# A minibinder for a DUF3006 domain, mutation by mutation

The target was a DUF3006 domain-containing protein from Bacillota: MLSVVLDRIEDGHTAVLLREGRGSPILCPVDALPDGCEPGMWLLVELEGGEVVGTELDQEKTAAARDRVRAKLDLLRRRGRGGP

The starting design was a 68-residue minibinder: MSEKRLRRFKRKMKEAYRVMAEEFGWSDYTLQMGLKAVDGASEEEFERMLRKMIRNHPETKEFFKDYQ

Co-folded model of the target and the binder:
Amino acid sequence: MLSVVLDRIEDGHTAVLLREGRGSPILCPVDALPDGCEPGMWLLVELEGGEVVGTELDQEKTAAARDRVRAKLDLLRRRGRGGP
Amino acid sequence: MSEKRLRRFKRKMKEAYRVMAEEFGWSDYTLQMGLKAVDGASEEEFERMLRKMIRNHPETKEFFKDYQ
């Protein structure tokens, strides 16, 4: 299975998945995504002949990425605070 | 003023997009489309974008809390 992130959904029905590292985007129908999948979540996908045949949510990678975003945004939020 | 506040929120939204693109590995295309959409959004459209951002990405909630 490949590690990918859900980058965006086009036209309401085509999911654009980006590979970890380098590679061309992978497209699949939004219906192939696991329940509760949102842009920014990591997935494990199975390809056969270049087609997505299975997906599941990568909870561990998704949580890790969200933690990094939260930490960096928290630092940016604090840069504008000089006290009352 | 709502216009000045809208501009400030848009700047903050774009900062959040850049951080998310870096950490989630978004394509430059997706990042640029998001930034352009923020710049062109009406007040109503931007408020929808912000609500969706916080709903879909709870990790951004605190970043936008000071602008309510």

The site combined a target helix, from A65 to R77, with neighbouring strands bearing D7, R8, G40 and W42. The helix offered nonpolar V69, L73 and L76 amid positively charged R66, R68, R70, K72 and R77.

All structures and binding outcomes here came from computational prediction, not measurement. Each mutant was built on and compared with the reference, the best design up to that point. Mutations always refer to the binder.

## V19->L, S27->F and F63->V

With V19->L, S27->F and F63->V, predicted binding was far weaker. In the reference, V19 lay against target V69, K72 and L73, F63 covered target L73, L76 and R77, and S27 grazed the strands. The mutant could not be placed reliably, leaving the responsible mutation unknown.

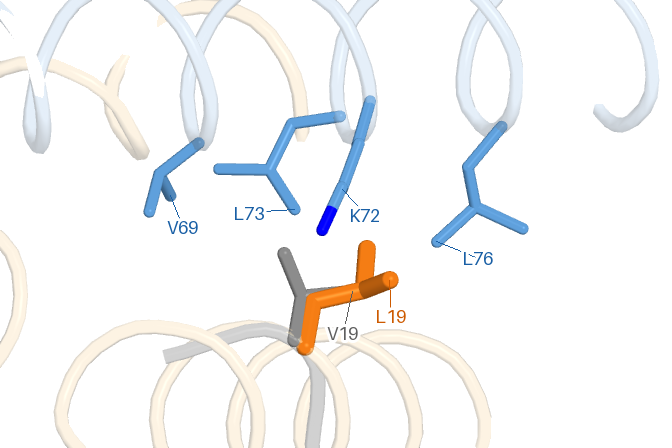
V19->L beside target V69, K72, L73 and L76, with the old side chain gray, the new one orange and target residues blue. Only one of the repeated predictions is pictured each time, with dashes for its possible hydrogen bonds; the text counts only contacts that most of the models share.

## E15->N and F63->L

E15->N with F63->L left predicted binding about the same. Position 15 remained peripheral. The smaller L63 kept target L73 but gave up L76 and R77, suggesting that a nonpolar contact with L73 could suffice here.

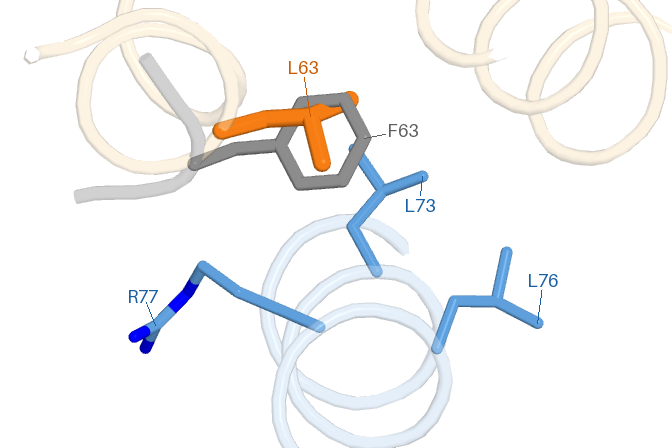
F63->L beside target L73, L76 and R77.

## A16->L and G25->S

A16->L and G25->S together were expected to hurt binding. L16 met target L73 as alanine had, and S25 only brushed target W42. However, binder V19, E59 and F63 each lost some packing against the target helix, perhaps because added bulk shifted the fit.

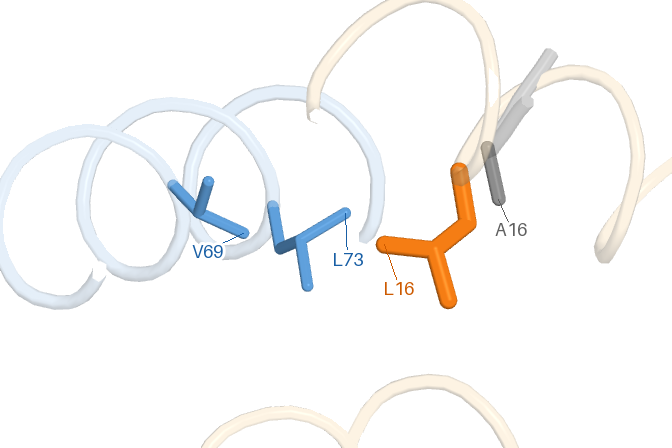
A16->L beside target V69 and L73.

## E59->R and F63->K

The mutant carrying E59->R and F63->K ranked far lower, with no dependable binding geometry. Binder E59 had formed a salt bridge, a pairing of opposite charges, with target R66, while F63 had covered target leucines. Both replacements brought positive charge toward an arginine-rich helix, a plausible source of repulsion.

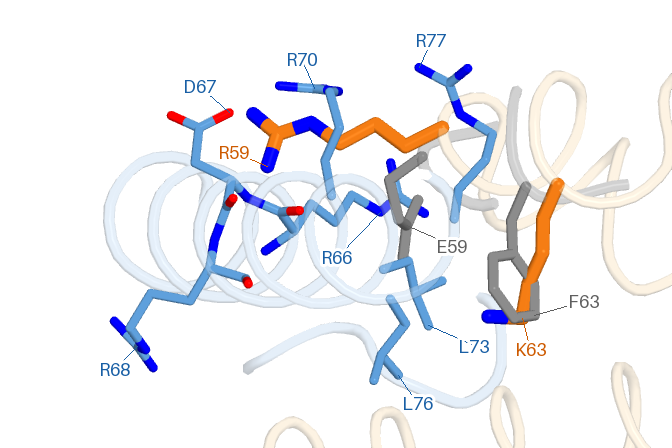
E59->R and F63->K overlaid on the reference pose, near target R66, R70, L73, L76 and R77.

## M20->K and F63->Q

M20->K plus F63->Q was predicted to diminish binding sharply, and the mutant's placement was uncertain. M20 had rested on target V69, and F63 on target L73 and L76. Burying charged or polar groups against such surfaces is generally costly, so either mutation could have contributed.

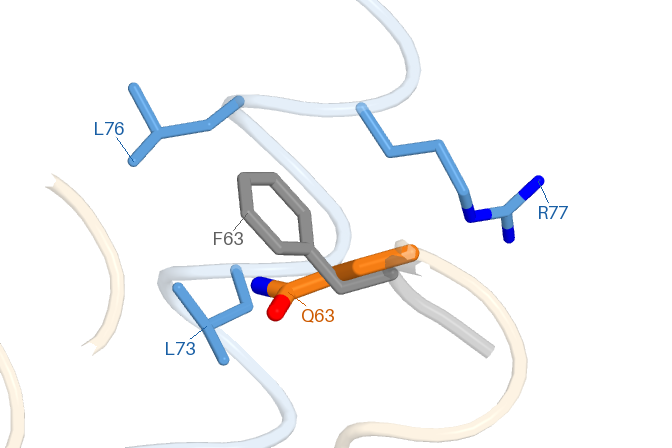
F63->Q overlaid on the reference pose, near target L73, L76 and R77.

## V19->I and T60->P

Predicted binding hardly moved with V19->I and T60->P. Isoleucine preserved valine's contacts and also reached target L76, while proline still lay against target L73. Both suited this nonpolar patch, although binder T30 and E59 lost some packing elsewhere.

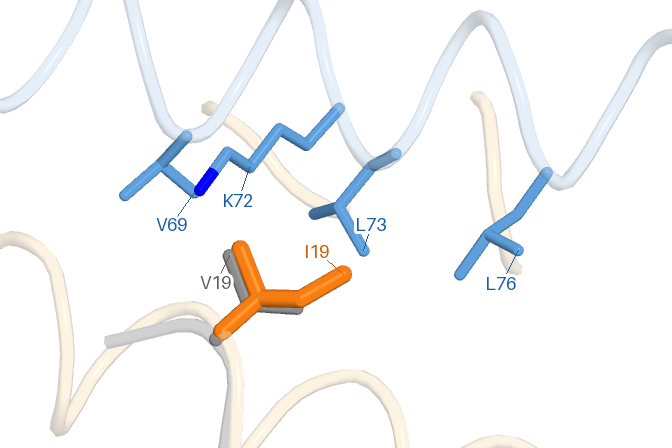
V19->I beside target V69, K72, L73 and L76.

## E15->Q, F63->M and D66->N

Combining E15->Q, F63->M and D66->N gave a similar ranking to the reference. Q15 settled against target L76, while M63, like leucine earlier, retained only target L73. Neutralizing binder D66 removed its salt bridge to target R81, which appeared dispensable in this combination.

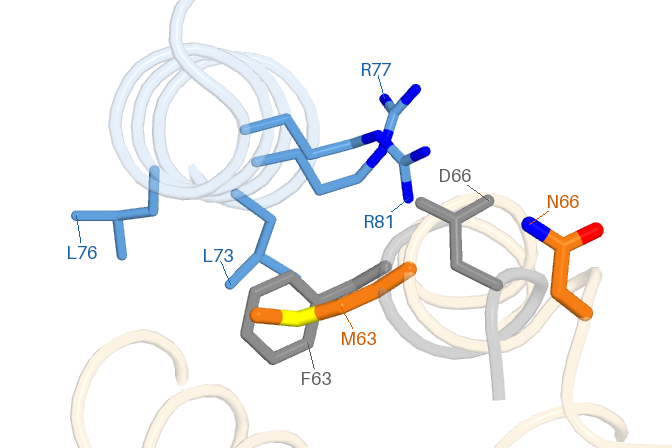
F63->M and D66->N beside target L73, L76, R77 and R81.

## E22->W and F63->M

E22->W with F63->M was predicted to weaken binding. Tryptophan barely reached target K72, where glutamate had formed a salt bridge, and binder Y29, T30 and N56 also lost contacts. M63 again held only target L73. Since methionine had been tolerated in the previous mutant, E22->W was the likelier cause.

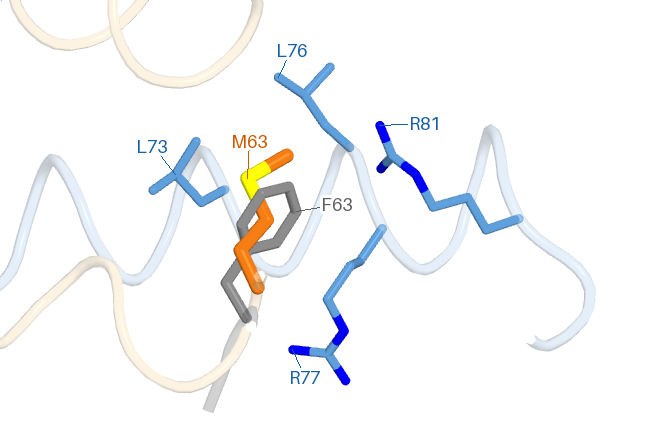
F63->M beside target L73, L76, R77 and R81.

## Y29->T and E62->R

Y29->T and E62->R made little difference to predicted binding. The shorter T29 lost tyrosine's contact with target R8. Binder R62 gained packing against target R77 but brought like charges together, so gains and losses may have cancelled.

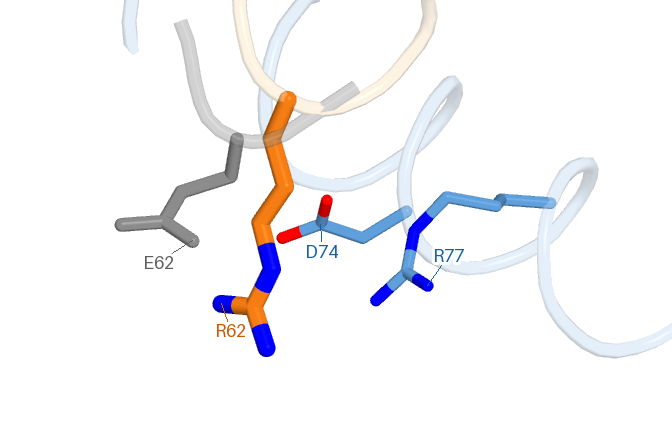
E62->R beside target D74 and R77.

## R8->Y, E15->Q and H57->I

R8->Y, E15->Q and H57->I were predicted to boost binding greatly, and this mutant became the reference. Binder position 8 had no persistent target contact before or after, and position 15 still only grazed target L76. I57 gave up histidine's hydrogen bond to the backbone of target P39 and lightly touched target R66, which lost its salt bridge to binder E59. These contacts did not explain the gain.

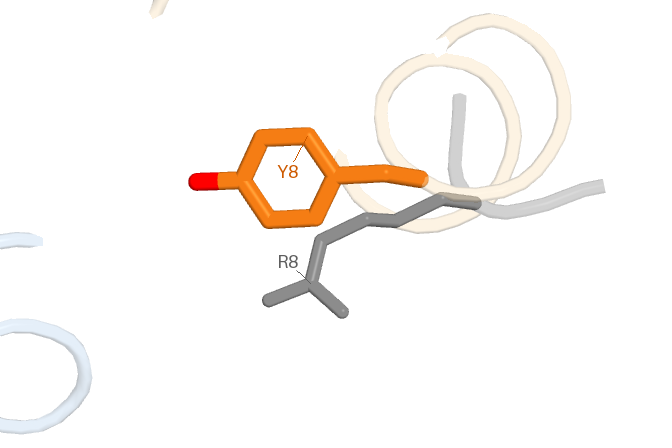
R8->Y on the binder, with no target residue close enough to draw.

## I57->H and K65->P

Against the new reference, I57->H with K65->P ranked far lower. Histidine recovered its hydrogen bond to target P39, and binder E59 its salt bridge to target R66. Proline removed a positive charge near target R77 and R81, while binder E62 lost its packing on R77. The drop hinted that isoleucine at 57 had mattered, but proline's backbone rigidity could also have been responsible.

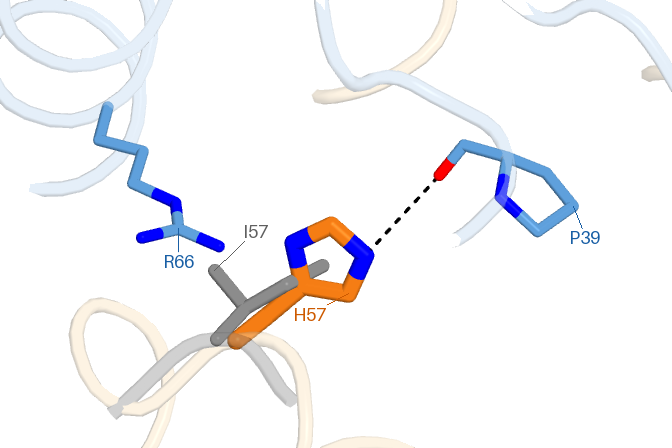
I57->H beside target P39 and R66.

## E23->N, S27->N and F63->H

E23->N, S27->N and F63->H were expected to hurt binding severely, and no trustworthy complex emerged. In the reference, E23 paired with target R68 and K72, S27 hydrogen-bonded to target D7, and F63 covered the target leucines. The mutant altered all these sites, so their effects could not be separated.

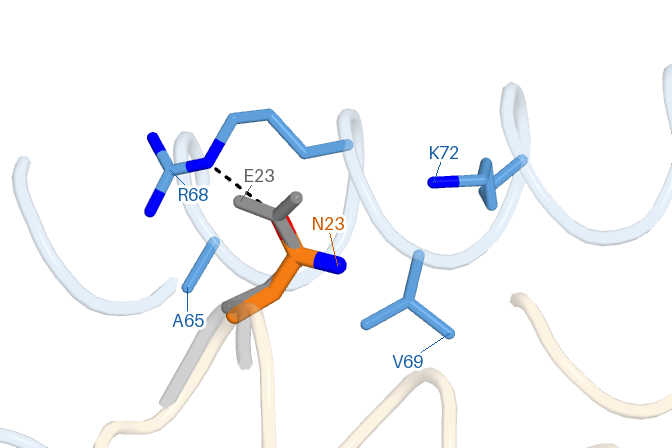
E23->N beside target A65, R68, V69 and K72.

## E59->Y and K65->Y

Predicted binding was weaker with E59->Y and K65->Y. Y59 packed against target V69 and R70 and hydrogen-bonded to the backbone of target R66, but sacrificed the reference's salt bridge to R70. Y65 made no lasting contact, and binder A16, W26 and N56 lost interactions. An acid may have suited position 59 better.

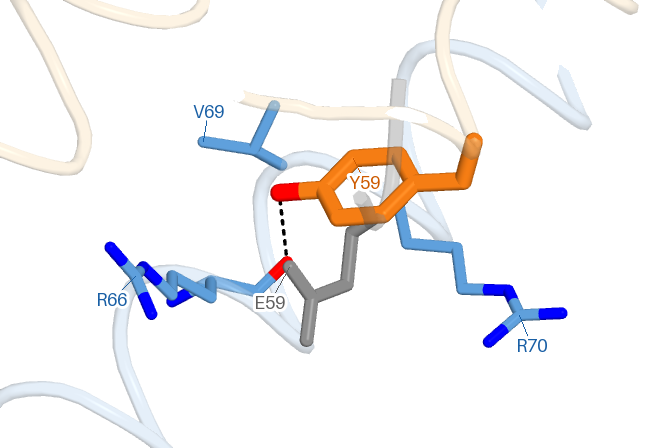
E59->Y beside target R66, V69 and R70.

## E23->D and F24->L

The pair E23->D and F24->L ranked lower. The shorter D23 kept the salt bridges but lost packing on target V69 and a backbone hydrogen bond with target R68. L24 retained phenylalanine's partners, target G40, A65, R66 and V69, while binder M20 and W26 lost contacts. Smaller side chains may have filled this region less well.

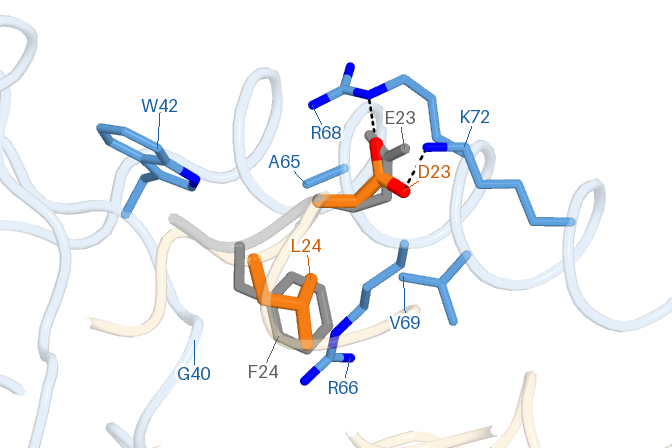
E23->D and F24->L beside target G40, A65, R66, R68, V69 and K72.

## F24->Y and T60->Q

F24->Y together with T60->Q was predicted to diminish binding. Y24 no longer packed against target R66, and Q60 still met target L73. Binder F63 lost target L76, although binder E62 gained a salt bridge to target R77. The larger polar side chains may have fitted these nonpolar contacts poorly.

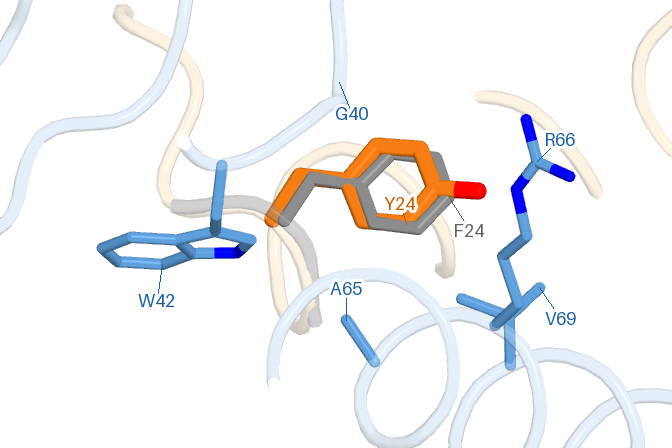
F24->Y beside target G40, W42, A65, R66 and V69.

## G25->W and N56->K

G25->W and N56->K gave weaker predicted binding. Where glycine had barely met the target, W25 packed against target E20 and W42, and K56 added a salt bridge to target E38. Binder W26, however, lost target G40. Replacing flexible glycine may have strained the loop more than the new contacts repaid.

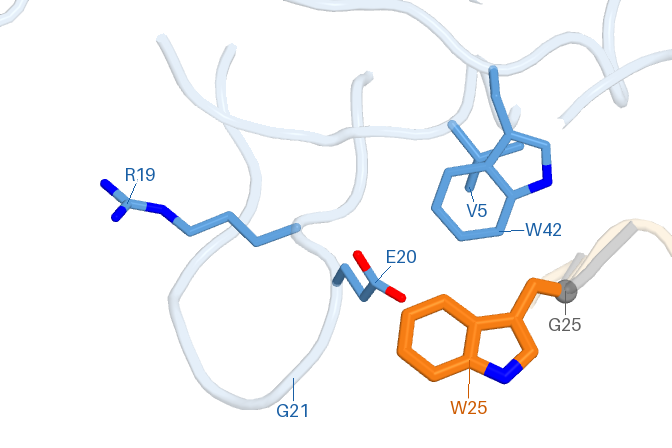
G25->W beside target V5, E20 and W42.

## G25->A and K65->A

G25->A with K65->A was also expected to hurt. Binder A25 gained contact with target W42, and shortening binder K65 removed a like charge near target R77 and R81, so contacts offered no clear explanation. Serine, tryptophan and alanine at 25 had all appeared in lower-ranked mutants, suggesting a need for glycine, though none was tested alone.

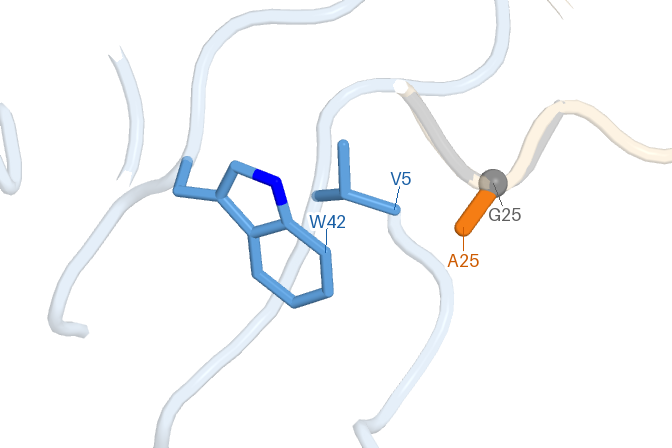
G25->A beside target V5 and W42.

## W26->L and N56->I

W26->L and N56->I were predicted to strengthen binding substantially, and the mutant became the reference. L26 traded tryptophan's packing on target G40 for light contact with G40 and target V5, L6, D7 and L18. I56 kept asparagine's packing on target E38 and its backbone hydrogen bond to target R66, while binder T30 regained packing on target D7. The smaller leucine may have let the loop settle, but neither mutation was isolated.

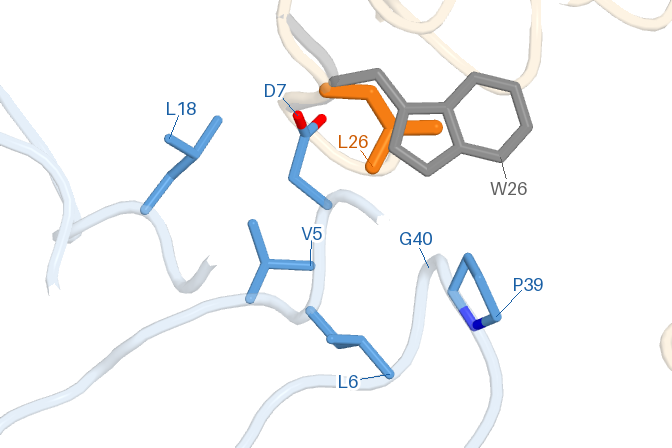
W26->L beside target V5, L6, D7, L18 and G40.

## The final design

The best design carried R8->Y, E15->Q, W26->L, N56->I and H57->I, and ranked far higher than the start, with a confidently predicted interface: MSEKRLRYFKRKMKQAYRVMAEEFGLSDYTLQMGLKAVDGASEEEFERMLRKMIRIIPETKEFFKDYQ

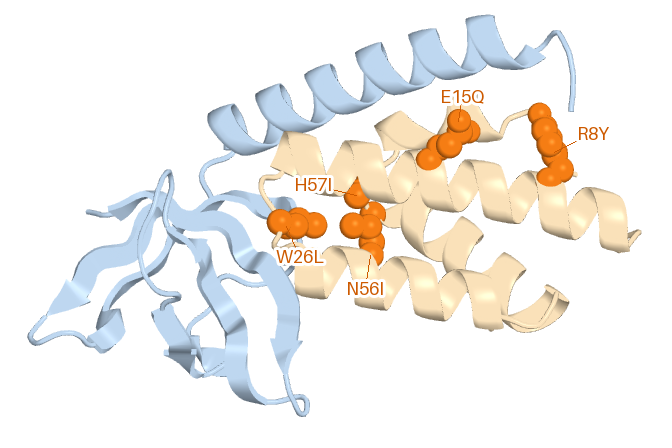
The final complex, target pale blue and binder pale orange, with side chains that differ from the start as orange spheres.

## What this target wants from a binder

The predictions favored nonpolar coverage of target V69, L73 and L76, supplied by binder A16, V19, M20, F24 and F63, alongside T60. Isoleucine was tolerated at 19, proline at 60, and leucine or methionine at 63.

Around that patch, they favored glutamates at binder 22, 23 and 59, facing target K72, R68 and R70. On the strand side, binder S27 and T30 offered hydrogen bonds to target D7. The large predicted gains came with nonpolar L26, I56 and I57, together with Y8 and Q15, although individual contributions remained unresolved.

Judging from mutants that always combined changes, the predictions argued against polar or charged residues at binder 20 and 63, removing the acids facing the helix, extra bulk at 16, and replacing F24 or G25. An added contact or salt bridge did not by itself mean stronger predicted binding.